Designing a nanobody against translation initiation factor IF-1

A tyrosine, its ring next in line to a proline, marks one loop of the site studied here. The target is translation initiation factor IF-1 from the candidate phyla of bacteria, and the binder is a nanobody. All structures and binding effects are computed estimates that only experiments could confirm.

Target sequence: MGQRSGPRKKKKKNSGDAQVAAPKRRDVIEMDGTITQVLPNSSCKVKLVNDHEVLATLSGKMKMYRISVLPGDRVTVEFTPYDLTKGRITRRHG

Starting nanobody: EVQLVESGGGLVQAGGSLRLSCVASGIISSSNIMAWYRQPPGNERDWVATIISSSKYYADSVKGRFTVSRDNAKNTLYLQMNSLEPEDTATYYCWDFNRNIWGQGTLVTVSS

Modelled complex:
């Protein structure tokens, strides 16, 4: 089941590359939300703009750059079609 | 307020088929992410299928047997279930992810 999920797709050849392979983005859903609670292990509860509350983890990139978050922060959460109840925080806004 | 109502559940023999319907009381043409989940007796709710616009995704346990589809003119999401097995017994729920609205569920019982 995760055959194509999460590969570092990307940049292999640079030639017309990502545009032609845009279908990779079809497996990714984004929705903005607000952190309501910070939990252990880089996890958070996030209330999405549609009022759905989800459990989300900080992305590896955010952990690498030591980006921290607090309740009240606005974030973008990324989901896959296979589990719309759990997400990954990929960006902290403003 | 939009509501989702599932129907089509019931008792069916193993190997049989059922088609579930999920009818929205409001407009769903702007909702492009909908899903089916199921809750077997005494267990947690499990993902079954997701439809995003025309793209369809399935849990491994149902792939090849179940088909999700929708008819926007009728504001209806469908789940065609073929080759049913006793482990498919569950209450089936539809979910409009964009609006965060769940239906009340329809019970499917598959007898051996």
């Amino acid at each position: 089941m995760g055959q194509r999920s999460g590969p570092r797709k990307k940049k292999k050849k640079n030639s017309g590359d990502a545009q032609v392979a845009a279908p990779k983005r079809r497996d990714v859903i984004e929705m903005d939300g607000t952190i309501t609670q910070v939990l252990p292990n880089s996890s958070c509860k996030v209330k999405l703009v549609n009022d759905h509350e989800v459990l989300a983890t900080l992305s590896g990139k955010m952990k690498m750059y030591r980006i921290s978050v607090l309740p009240g922060d606005r974030v973008t959460v990324e989901f896959t079609p296979y589990d719309l109840t759990k997400g990954r925080i990929t960006r902290r806004h403003g | 307020e939009v509501q989702l109502v599932e129907s089509g559940g019931g008792l069916v023999q193993a190997g049989g088929s059922l088609r579930l319907s999920c009818v929205a009381s409001g407009i769903i043409s702007s909702s492009n992410i909908m899903a089916w989940y199921r809750q077997p007796p005494g267990n947690e709710r499990d993902w079954v299928a997701t439809i995003i616009s025309s793209s369809k995704y399935y849990a491994d346990s149902v792939k090849g047997r179940f088909t999700v589809s929708r008819d926007n003119a009728k504001n209806t999401l469908y789940l065609q279930m073929n080759s049913l097995e006793p482990e498919d017994t569950a209450t089936y729920y539809c979910w409009d992810f964009n609006r965060n609205i769940w239906g009340q569920g329809t019970l499917v019982t598959v007898s051996s």

Numbering runs sequentially along each chain, with no antibody scheme. The target's loops supply that Tyr82 and Pro81, along with Asp27, Asn50, Leu84 and Thr85, while its strands supply Ile29, Met31, His52 and Phe79. Each mutant is made from, and compared with, the working design, the best nanobody so far.

1. Problem: What happens with glutamine in place of Tyr57 in CDR2 and arginine in place of Phe97 in CDR3? Solution: The predicted effect is strongly negative. Tyr57 hydrogen-bonds to target Asp27 and lies against Pro81 and Tyr82, while Phe97 nestles among target Met31, Phe79 and Leu84. With both rings gone, no reliable binding position emerges, and the blame cannot be divided.

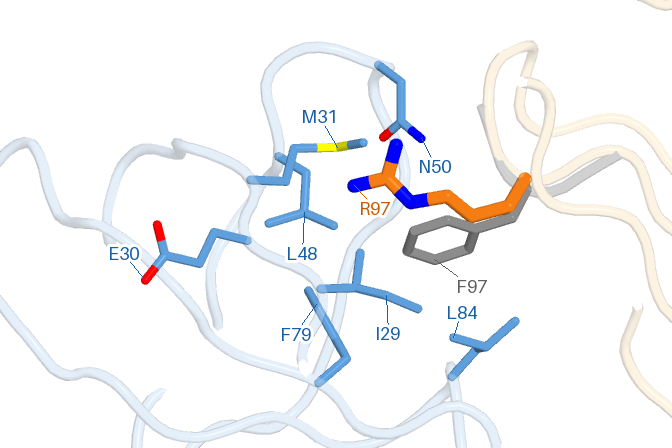
Arginine (orange) in place of Phe97 (gray), overlaid on the earlier pose, near target Met31, Phe79 and Leu84 (blue). Each close-up shows one of several predicted models, with close polar atoms joined by dashes; only those that persist from model to model count as bonds in the text.

2. Problem: And methionine in place of Phe97, alone? Solution: This mutant comes out far behind in the prediction, with no dependable pose. Methionine is hydrophobic but slim and flexible, so the target's Met31, Phe79 and Leu84 probably favor a broad, rigid ring.

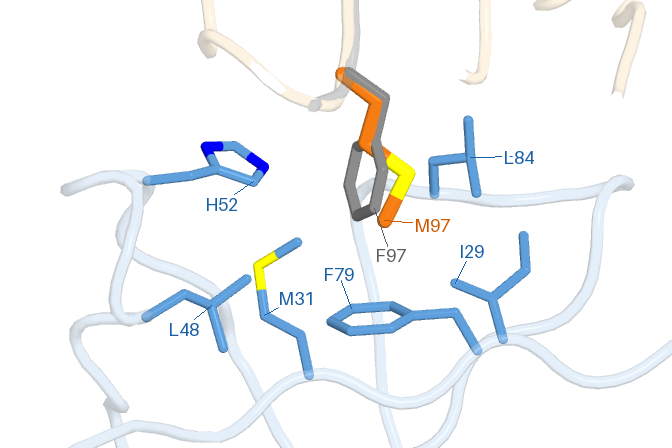
Methionine in place of Phe97, overlaid on the earlier pose, near target Met31, Phe79 and Leu84.

3. Problem: What does glutamate in place of Thr50, in CDR2, do? Solution: The predicted effect is negative. Threonine touches target Pro81 and hydrogen-bonds to its backbone. Glutamate is longer and cannot donate that bond, which may explain why its placement becomes uncertain.

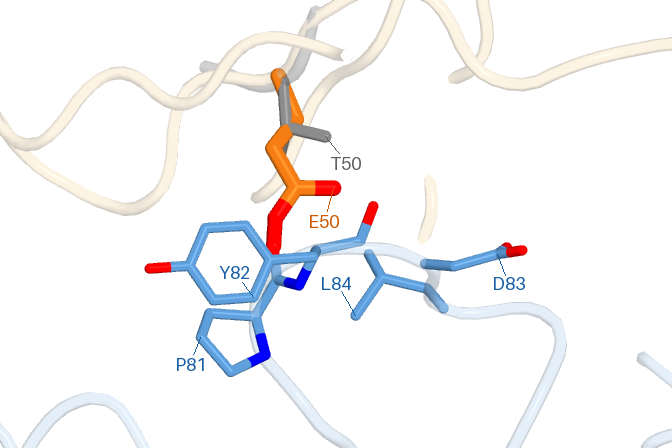
Glutamate in place of Thr50, near target Pro81, Tyr82 and Asp83.

4. Problem: How does leucine in place of Tyr57 fare? Solution: It comes out behind in the prediction, without a clear docking arrangement. Leucine has neither a hydroxyl for target Asp27 nor a flat face for Pro81 and Tyr82, and either loss could matter.

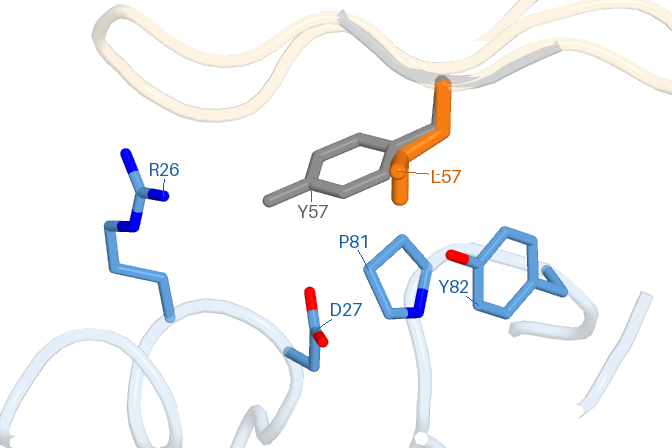
Leucine in place of Tyr57, overlaid on the earlier pose, near target Asp27, Pro81 and Tyr82.

5. Problem: What of tryptophan in place of Ile33 in CDR1, with glutamine in place of Ser55 in CDR2? Solution: Together their predicted effect is negative. Ile33 touches only target Ile29; tryptophan also reaches Glu30, Met31, Phe79 and Leu84. Neither residue at 55 makes a lasting contact. The nanobody shifts, gaining contacts elsewhere but losing those of its Tyr57 with target Asp27, its Ile52 with target Pro81 and its Trp95 with target His52. The added bulk may be displacing it, though neither mutation is tested alone.

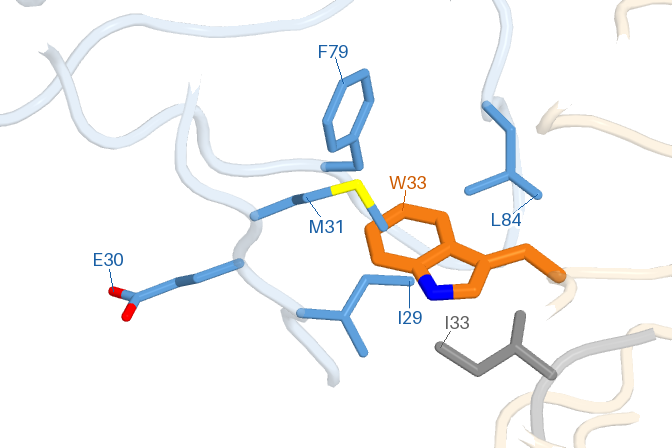
Tryptophan in place of Ile33, near target Ile29, Met31, Phe79 and Leu84.

6. Problem: What about arginine in place of Tyr57? Solution: The mutant falls far behind in the prediction and cannot be placed reliably. Arginine could in principle pair with target Asp27, but as with leucine, the missing ring against Pro81 and Tyr82 is a likely cost.

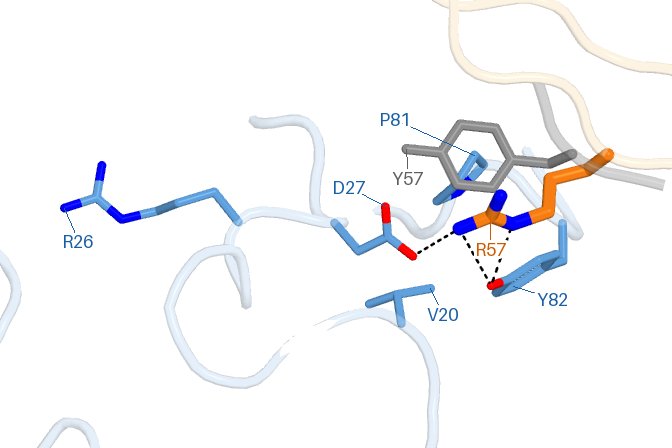
Arginine in place of Tyr57, near target Arg26, Asp27, Pro81 and Tyr82.

7. Problem: What follows from valine in place of Ile33? Solution: The predicted effect is positive, and this becomes the working design. Valine keeps the contact with target Ile29 and adds Leu84. Being one carbon smaller, it may let the surfaces settle closer.

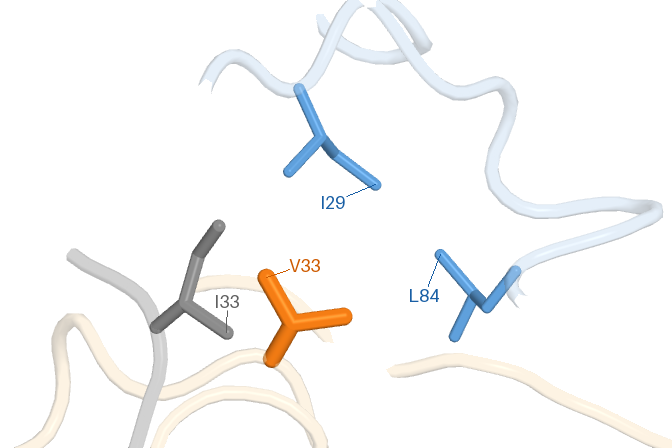
Valine in place of Ile33, near target Ile29 and Leu84.

8. Problem: How does tryptophan in place of Thr50 compare? Solution: It lands far behind in the prediction, with no trustworthy pose. Like glutamate, it is much larger than threonine, suggesting little room where threonine bonds to the backbone of target Pro81.

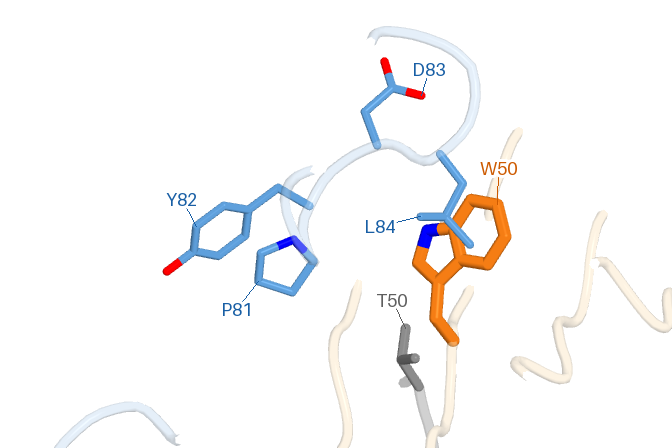
Tryptophan in place of Thr50, near target Pro81, Tyr82 and Leu84.

9. Problem: What does valine in place of Phe97 bring? Solution: A large negative effect is predicted, and the pose is unresolved. Phenylalanine now spans target Ile29, Met31, Phe79 and Leu84. Valine, like methionine, probably covers too little of this hydrophobic patch.

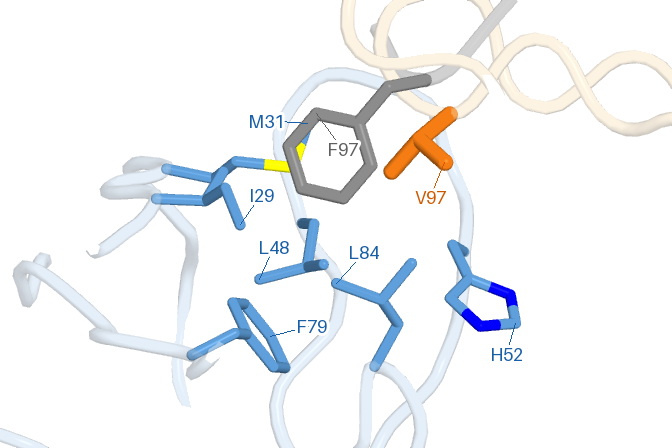
Valine in place of Phe97, near target Ile29, Met31, Phe79 and Leu84.

10. Problem: What happens with tyrosine in place of Asn100, in CDR3? Solution: The mutant comes out behind in the prediction. Asparagine both touches and hydrogen-bonds to target His52. Tyrosine keeps the touch and reaches target Val54 but loses the bond, apparently a poor exchange.

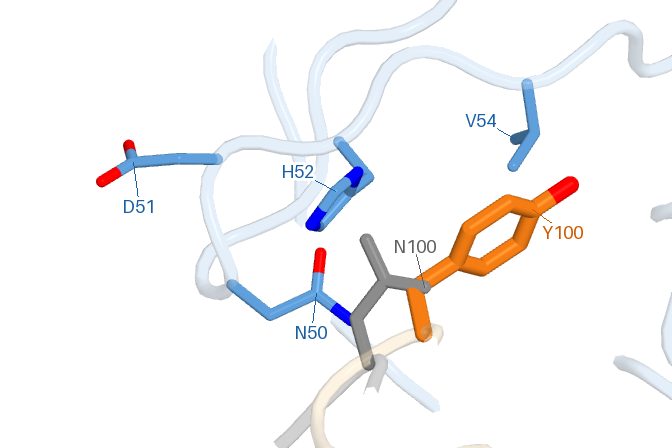
Tyrosine in place of Asn100, near target His52 and Val54.

11. Problem: What of arginine in place of Val33, with serine in place of Trp95 in CDR3? Solution: The predicted effect is strongly negative. Val33 meets target Ile29 and Leu84, and Trp95 covers target Leu84 and Thr85; the mutant finds no convincing position. Either a charge among nonpolar neighbors or the loss of a large ring could be responsible.

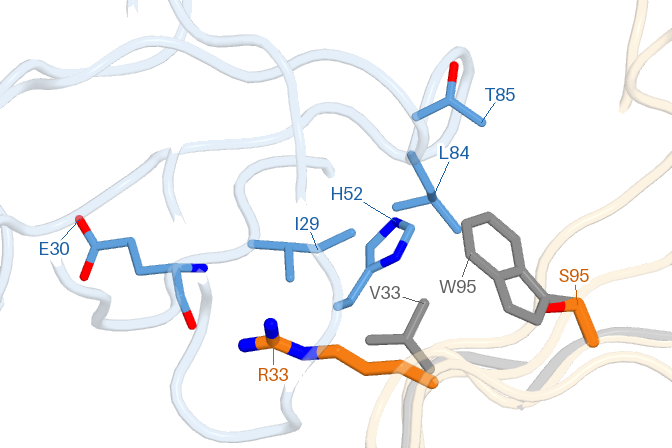
Arginine in place of Val33 and serine in place of Trp95, overlaid on the earlier pose, near target Ile29, Leu84 and Thr85.

12. Problem: How does threonine in place of Asn98, in CDR3, fare? Solution: It comes out ahead in the prediction and joins Val33 in the working design. Both residues hydrogen-bond to target Asn50 through their backbone, so the contacts do not explain the gain.

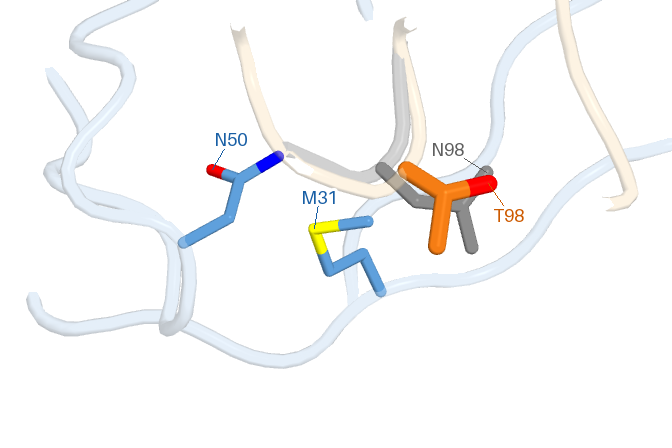
Threonine in place of Asn98, near target Met31 and Asn50.

13. Problem: What does arginine in place of Ile52, in CDR2, do? Solution: The predicted effect is about neutral, so isoleucine stays. Both touch target Ile29. Arginine gives up target Pro81 but hydrogen-bonds to the backbone of Arg26 and Val28, seemingly an even trade.

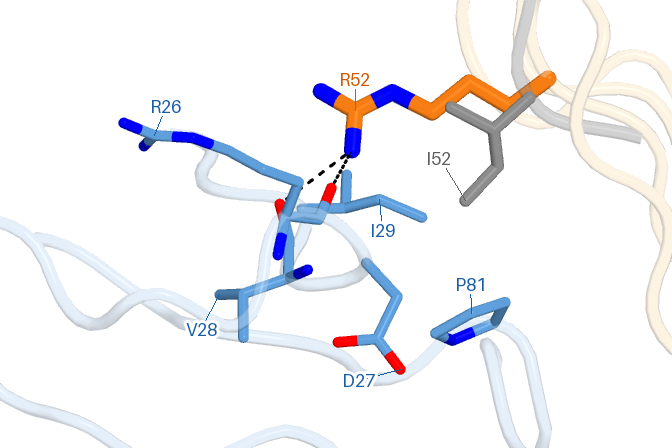
Arginine in place of Ile52, near target Arg26, Val28, Ile29 and Pro81.

14. Problem: What about valine in place of Ile52, with tryptophan in place of Phe97? Solution: The pair comes out ahead in the prediction, and both enter the working design. Valine keeps target Ile29 and swaps Pro81 for Asp27. Phe97 at this stage touches target Phe79 and Leu84; tryptophan also covers Ile29 and Met31, retains the backbone bond to Asn50 and adds a hydrogen bond to the backbone of Leu84. Nanobody Ser55 gains a bond to target Asp27, while Tyr57 loses contact with it. The larger ring plausibly suits the patch, but neither mutation is isolated.

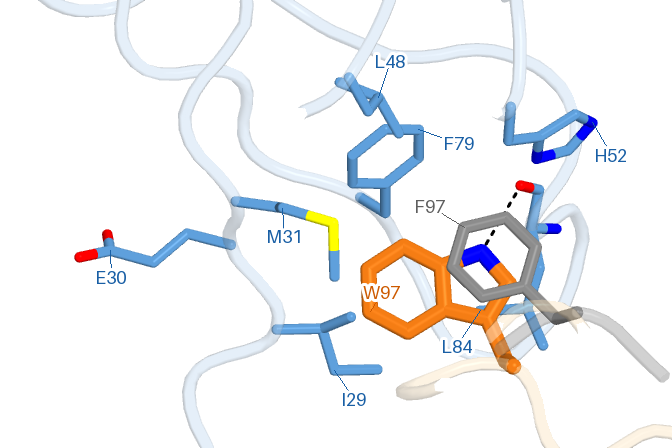
Tryptophan in place of Phe97, near target Ile29, Met31, Phe79 and Leu84.

15. Problem: What follows from threonine in place of Lys56, in CDR2? Solution: The mutant draws level in the prediction and is not kept. Neither side chain engages the target consistently, which probably explains the tie.

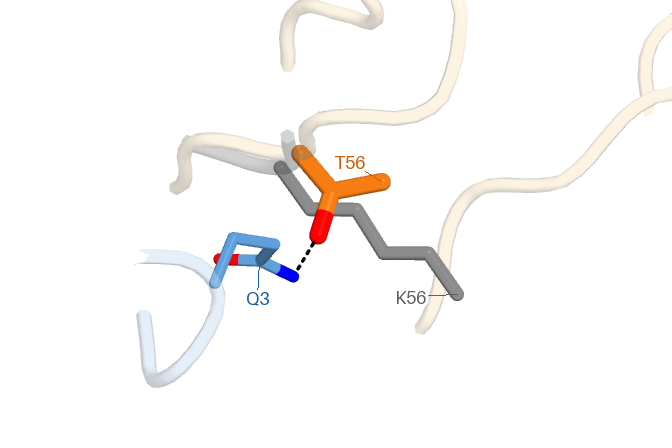
Threonine in place of Lys56, with target Gln3.

16. Problem: And lysine in place of Arg99, in CDR3? Solution: Essentially no change is predicted, so arginine remains. Both carry a positive charge and only graze target Asn50.

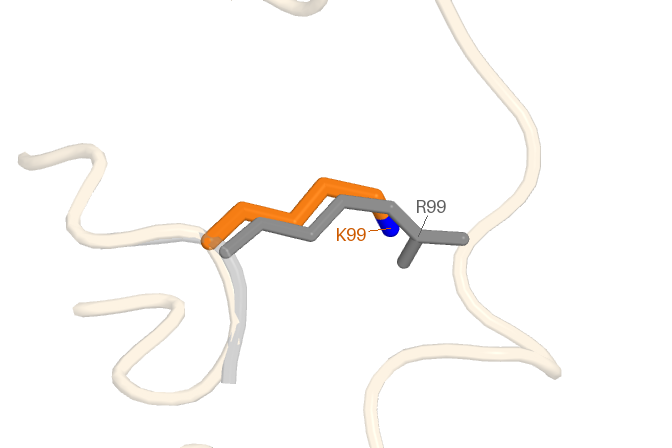
Lysine in place of Arg99, with no target residue near enough to draw.

17. Problem: What happens with arginine in place of Val52 and threonine in place of Lys56? Solution: The predicted effect is roughly neutral, and neither is adopted. Arginine keeps target Ile29, leaves Asp27 and again bonds to the backbone of Arg26 and Val28, while nanobody Ser55 loses its bond to target Asp27. Position 56 still has no stable contact. The gains and losses appear to cancel.

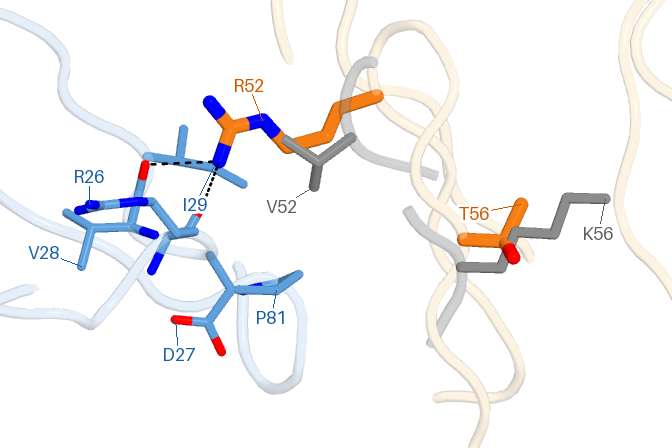
Arginine in place of Val52 and threonine in place of Lys56, with target Arg26, Asp27, Val28 and Ile29.

The best design is mutant 14, carrying Val33, Val52, Trp97 and Thr98. It comes out far ahead of the start in the prediction, with moderate confidence in its modelled interface.

Final nanobody: EVQLVESGGGLVQAGGSLRLSCVASGIISSSNVMAWYRQPPGNERDWVATIVSSSKYYADSVKGRFTVSRDNAKNTLYLQMNSLEPEDTATYYCWDWTRNIWGQGTLVTVSS

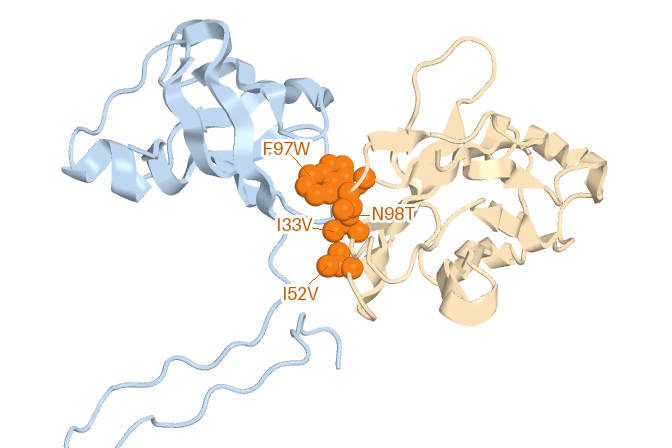
The final complex, with the target pale blue, the nanobody pale orange and the side chains that differ from the start as orange spheres.

What does this target want? The predictions favor a large aromatic at nanobody position 97 against target Ile29, Met31, Phe79 and Leu84, a small hydrophobic residue at 33 beside it, and threonine at 50 bonding to the backbone of target Pro81. They favor tyrosine at 57 against target Pro81 and Tyr82, threonine at 98 by target Asn50, and asparagine over tyrosine at 100 by target His52. Nanobody Trp47 and Trp95 also pack against the target, though neither is tested alone. Position 52 accepts isoleucine, valine or arginine, and the mutations at 56 and 99 matter little. The predictions argue against removing the rings at 57 and 97, putting long or bulky side chains at 50 and, less certainly, adding bulk or charge at 33.